Q: How does a binder grip a surface that mixes greasy side chains, exposed backbone and acidic groups? That is the problem on bacterial NADH-quinone oxidoreductase subunit C.

The target: MEAKEIFKKLQDQFGEAVQELNDEVMQPYIKIAPDKTNEIAQFLRDEEDLQFDYLMCLSGLDLGENLGVVYHLYSMKLKHKIVLKTEVSKEKPDVHTVANIWRTADWHEREAYDLLGINFVNHPDLRRILLPDDWEGHPLRKDYKPQKSWHGIPVTLDSEEEENDAVEQ

The starting 85-residue minibinder: EKIFVLLLPTKGSIDGLLEKVIRIARKILEKYGDPDDEEVQIVIIVRVKGDDDDDDDVVVVYVLRANLKKGRKLSLFYPRKYISQ

In silico complex, binder last:
Amino acid sequence: MEAKEIFKKLQDQFGEAVQELNDEVMQPYIKIAPDKTNEIAQFLRDEEDLQFDYLMCLSGLDLGENLGVVYHLYSMKLKHKIVLKTEVSKEKPDVHTVANIWRTADWHEREAYDLLGINFVNHPDLRRILLPDDWEGHPLRKDYKPQKSWHGIPVTLDSEEEENDAVEQ
Amino acid sequence: EKIFVLLLPTKGSIDGLLEKVIRIARKILEKYGDPDDEEVQIVIIVRVKGDDDDDDDVVVVYVLRANLKKGRKLSLFYPRKYISQ
């Protein structure tokens, strides 16, 4: 099933929550409302002619004004694929979880939360997975300003000269 | 669990980045590591800046782990590549 057919089927089921199809790029994508990701994901997995049972990739992005989540979906049985995208404001970065749909989403959503600050609503255990629990901020945001040290330990290396000096010792 | 975090801005190629990251992680453990720690994680976030405002930054996140009671051998646990658009 091609992206245009999937888009129409989603529009018929979910109306305005299915916002846009972009098929002018190498990998066509469907933009969806962030508060309908769970319902749309469930439908994509369970419908007999869709059967998207495999989440190949889930990634957070900083788009400048907004944050985004990109989902690369595949059906092992039907051998078709689709990309979903959703966008949220940095002030209210709420996206409904899909961790109950695809288990691999659990850790990838935690990574996007940890590094970008996207809040995955109804995630079973949303907490940092890479950075310390008390780390301030989200380092993959374009406007992130790193602190110089963390508990007395430098967080940044300002130059290769500092690196080279440490090697010579 | 002890977690070290380093943010490393760079411009240009990502060639040899893993070797550089491992070298830096080893220096962090040598200078700041506690030899009694059994579980140490080092997160190195490398932002490769684009040439101008229209170019996307490439961010690579390296997660390295060590058990300092058994020496300072590092293992690469979790490399993730992110493209900021």

A: It has to cover nonpolar patches without stranding polar groups. Every structure and binding verdict here comes from computation, not experiment.

Q: The first candidate carries binder mutations V5P, T10V and Y78F. V5, on strand 1, rests against target L131, P132 and W135; T10 has no stable contact; loop residue Y78 hydrogen-bonds to target E111. Is affinity likely to rise or fall?

A: It is predicted to fall, and no reliable bound arrangement emerges. Proline may disrupt the strand, though its effect isn't isolated.

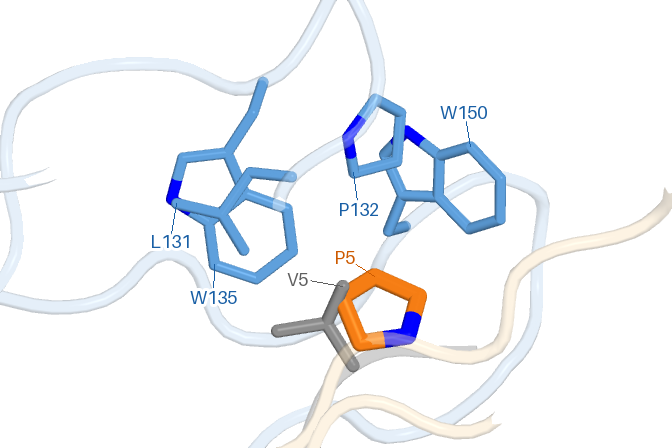
V5P near target L131, P132 and W135, with the old side chain gray, the new orange and target residues blue. The close-ups each come from a single predicted structure, whose polar contacts are dashed; some don't hold up in repeat predictions, and the text doesn't count them.

Q: Y32F changes a helix residue lying against target I153 and P154, and Y78A removes the ring touching target E111 and L130. Does binding go down?

A: Yes, predicted binding drops. F32 keeps its partners, while A78 loses contact. Either the missing ring or Y32's hydroxyl could matter.

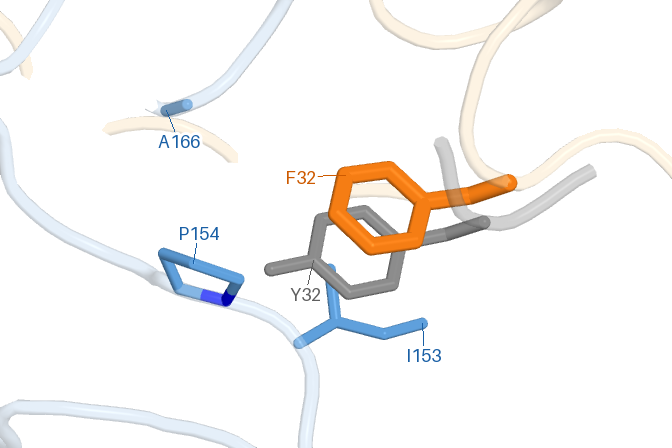
Y32F beside target I153 and P154.

Q: L6 lies along target V155, T156 and L157, and R47, on strand 2, hydrogen-bonds to the target backbone at P139 and L140. Are L6W and R47E worth keeping?

A: No, predicted binding declines sharply, with no dependable placement. Glutamate cannot donate arginine's hydrogen bonds, and tryptophan may be too bulky.

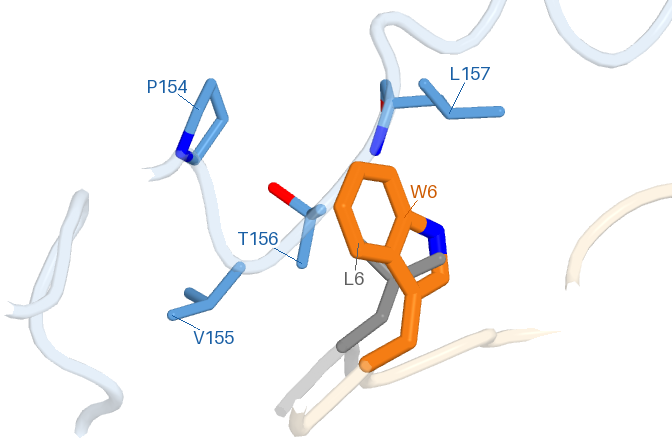
L6W near target V155, T156 and L157.

Q: On strand 4, R80 salt-bridges target E111 and bonds to L58's backbone, while S84 grazes target D62 and K142. True or false: R80Q with S84M changes binding very little.

A: True, as modelled. Q80 loses both bonds and the binder's helix sheds some contacts, but M84 settles against D62 and K142, perhaps compensating.

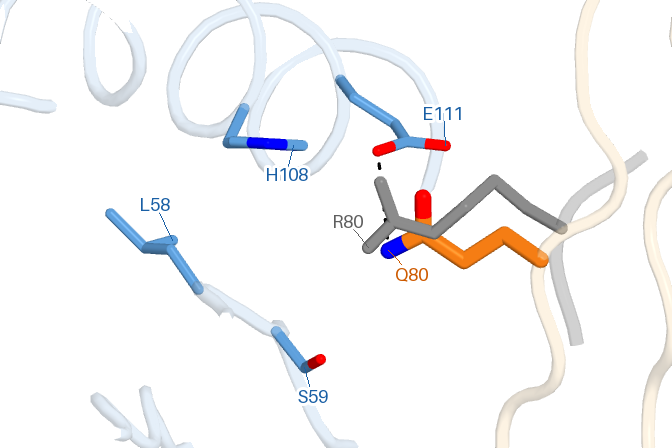
R80Q near target L58, S59 and E111.

Q: L7 touches target P146 and V155 and pairs with V155's backbone; loop residue I14 has no steady partner. Where does L7I with I14L stand against the working design?

A: Level in predicted binding, so neither is adopted. I7 keeps the pairing and adds a backbone bond to target L157, but leaves P146, apparently an even trade.

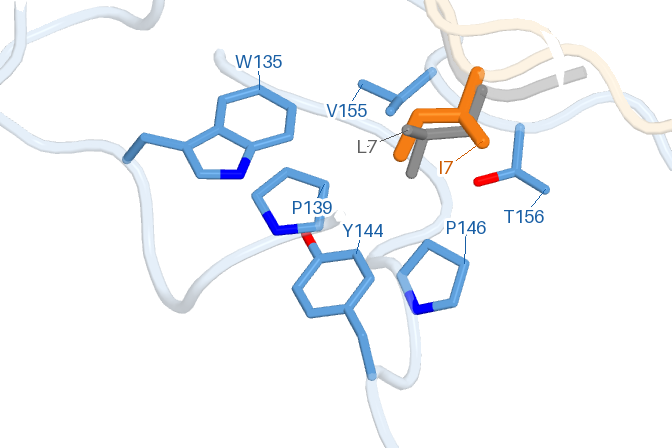
L7I near target P146 and V155.

Q: V43, on strand 2, brushes target L130 and L131; loop residues N67 and L68 make no lasting contact. Should V43T, N67D and L68P gain or lose affinity?

A: They are expected to lose it. T43 gains a hydrogen bond to L130's backbone, so contacts don't explain the loss. Proline might strain the binder's loop.

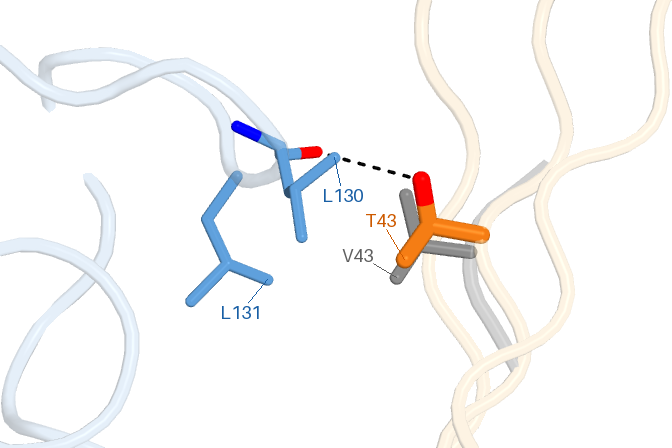
V43T beside target L130 and L131.

Q: L7E alters the residue against target P146 and V155, and I24L a helix residue touching target E163. Does binding weaken?

A: Yes, greatly, in the prediction, and no convincing complex forms. The likelier cause is a charge placed among nonpolar neighbours at position 7.

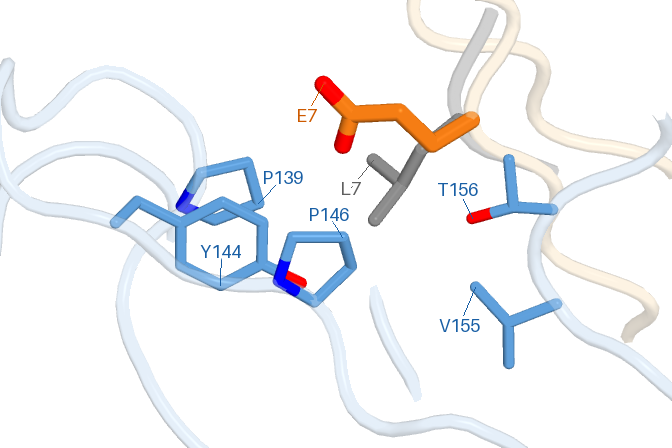
L7E near target P139, P146 and V155.

Q: P9 skims target L157, Q41 hydrogen-bonds to target L130's backbone, and R80 pairs with target E111. Would P9I, Q41I and R80M be worth adopting?

A: No, computed binding falls steeply and the binder's position becomes uncertain. Removing polar bonds at both 41 and 80 is a plausible cause, though P9I may contribute.

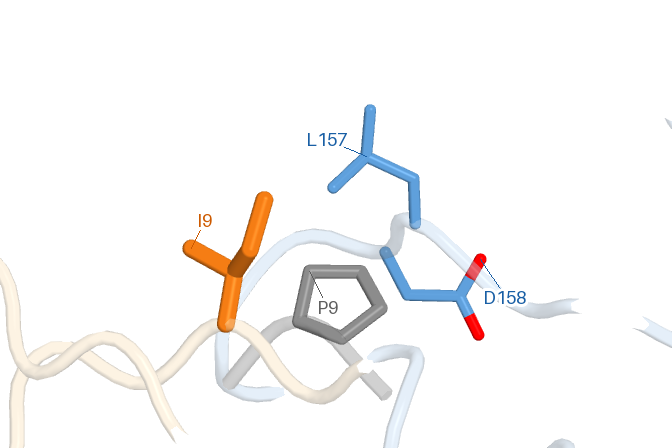
P9I beside target L157 and D158.

Q: Helix residue K27 leans on target V167, and V59, on strand 3, on target L140. True or false: K27R with V59Y makes little difference.

A: False; predicted binding improves, and this becomes the working design. R27 salt-bridges target E162, Y59 rests on L140, and binder R80 now lies against E111, although binder K20, I24 and R47 lose contacts. Charge pairing or fuller coverage of L140 could explain the gain.

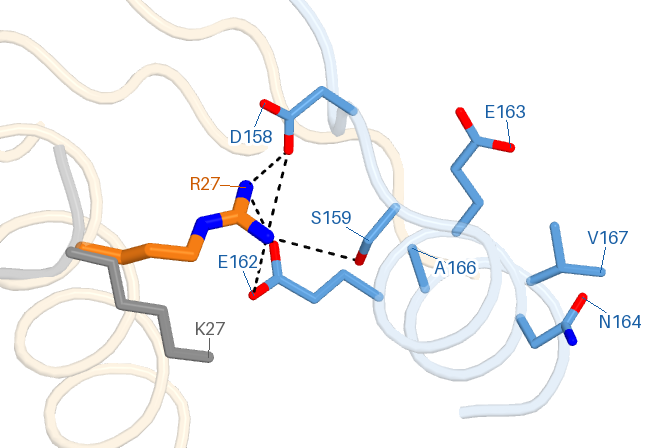
K27R near target E162, E163 and V167.

Q: L6 touches target V155 through L157, Y59 covers target L140, and S84 grazes target D62 and K142. Where does a candidate with L6Y, Y59F and S84N stand?

A: Level with the working design in predicted binding, so it is set aside. Y6 retains V155 and L157, and N84 bonds to D62's backbone. F59 still covers L140, suggesting that the hydroxyl is dispensable.

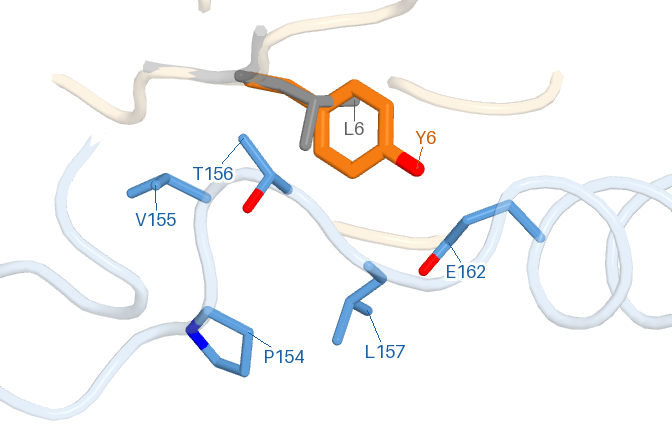
L6Y near target V155 and L157.

Q: L8 touches target L157, K49 on strand 2 has no steady partner, and Y78 hydrogen-bonds to target E111. Do L8F, K49E and Y78E gain or lose affinity?

A: They are predicted to gain, and all three carry forward. F8 stays on L157, binder L7's side chain shifts to target W135, and neither glutamate makes stable contact. The ring may cover L157 better, but the credit cannot be divided. Y78's bond is evidently not essential.

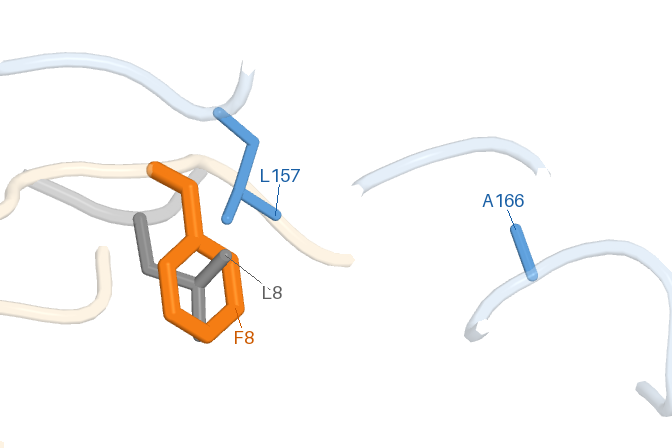
L8F beside target L157 and A166.

Q: L6 still lines target V155 through L157, F8 meets L157, and S84 now bonds to target D62's backbone. After L6Y, F8E and S84N, does binding go down?

A: Yes, predicted binding plunges, leaving no trustworthy arrangement. L6Y and S84N are tolerated in an earlier candidate, so suspicion falls on the charge F8E brings beside L157.

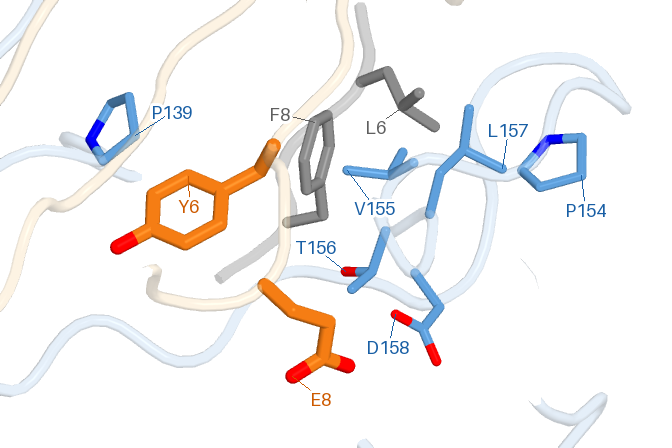
L6Y and F8E near target V155, T156 and L157.

Q: Are L6I and R80Q worth keeping, given L6's contacts with target V155 through L157 and R80's salt bridge to target E111?

A: No, modelled binding declines. I6 retains only L157 and Q80 hardly reaches E111, while binder L7 moves back to target P146 and V155. Both losses may count, this time without M84 to offer compensation.

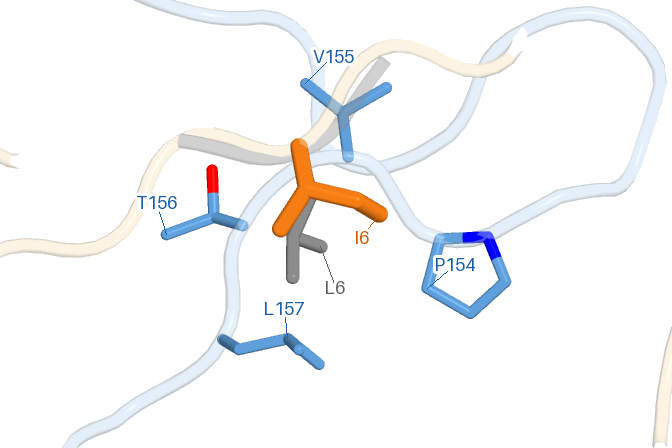
L6I near target V155, T156 and L157.

Q: F8 rests on target L157, and R27 currently pairs with target D165. True or false: F8E with R27K leaves binding much the same.

A: False; predicted binding deteriorates badly, and the binder shifts. E8 moves to target P146 and K148, while K27 only brushes target I153. Glutamate again seems a poor partner for L157, and the lost salt bridge may add to the cost.

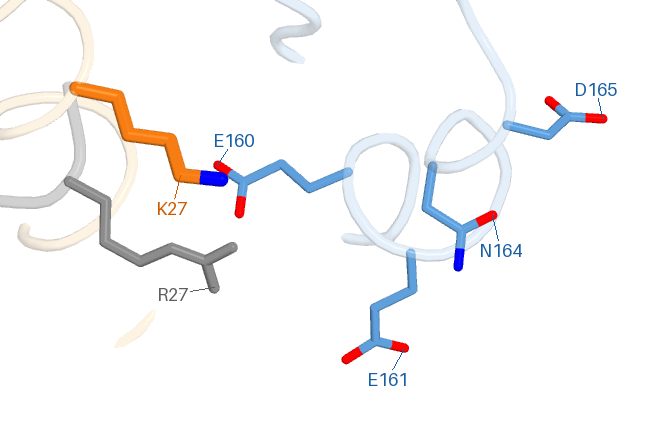
R27K near target E161 and D165.

Q: L6 lies along target V155 through L157, while L7 touches target W135 and pairs with V155's backbone. Where does L6R with L7I stand?

A: Ahead in predicted binding, and both join the working design. R6 lies against target P154 and V155, hydrogen-bonds to P154's backbone and salt-bridges target E161. I7 keeps the backbone pairing and nestles against target P139, P146 and V155. Arginine probably suits this spot because its stem packs while its tip reaches polar partners, though I7 may also help.

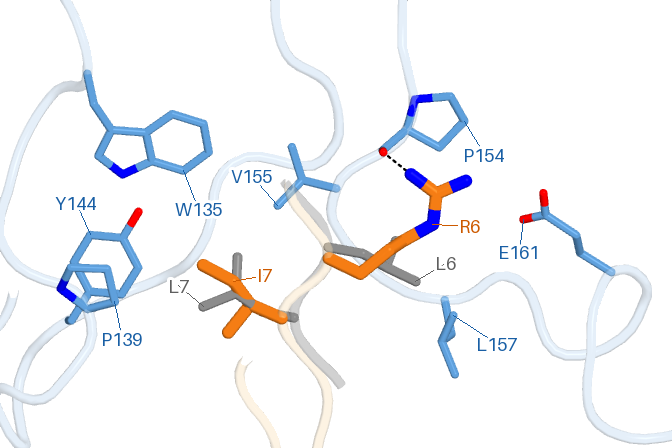
L6R and L7I near target P139, P154, V155 and E161.

Q: Neither Y62, on strand 3, nor E78 touches the target steadily. Are Y62P and E78R likely to gain or lose affinity?

A: The prediction is a loss. R78 salt-bridges target E111, but binder I45 leaves target L140. Proline may distort the sheet enough to outweigh the new pairing.

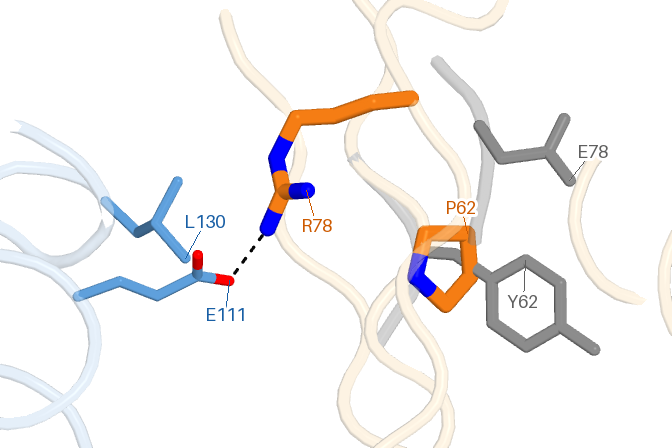
E78R and Y62P with target E111 and L130.

Q: Which design is best overall?

A: The one carrying L6R, L7I, F8 from L8F, K27R, K49E, V59Y and Y78E. Its predicted binding is far better than the starting design's, and its interface is modelled with confidence.

Its sequence: EKIFVRIFPTKGSIDGLLEKVIRIARRILEKYGDPDDEEVQIVIIVRVEGDDDDDDDVYVVYVLRANLKKGRKLSLFEPRKYISQ

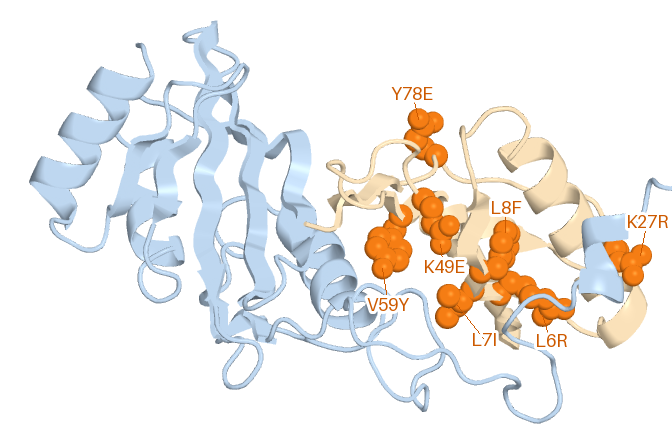
The final complex, with the target pale blue, the binder pale orange and side chains that differ from the start as orange spheres.

Q: What does this target want from a binder?

A: The predictions favor a first strand that pairs with target V155's backbone and offers nonpolar side chains: V5 for target L131 and W135, I7 for P139 and P146, and F8 for L157. Arginine suits binder positions 6, 23 and 27, facing the target's acidic stretch around E161 and D165.

They also favor aromatic binder residues at 32, against target I153 and P154, and at 59 and 82, around target L140. Binder Q41 supplies a hydrogen bond to target L130, while R80 and Y82 engage target E111. Some of these preferences rest on modelled contacts alone.

The predictions disfavor glutamate at binder positions 7 and 8, new prolines in strands, and stripping polar bonds without compensation. Because every candidate combines mutations, each single-position lesson remains an inference.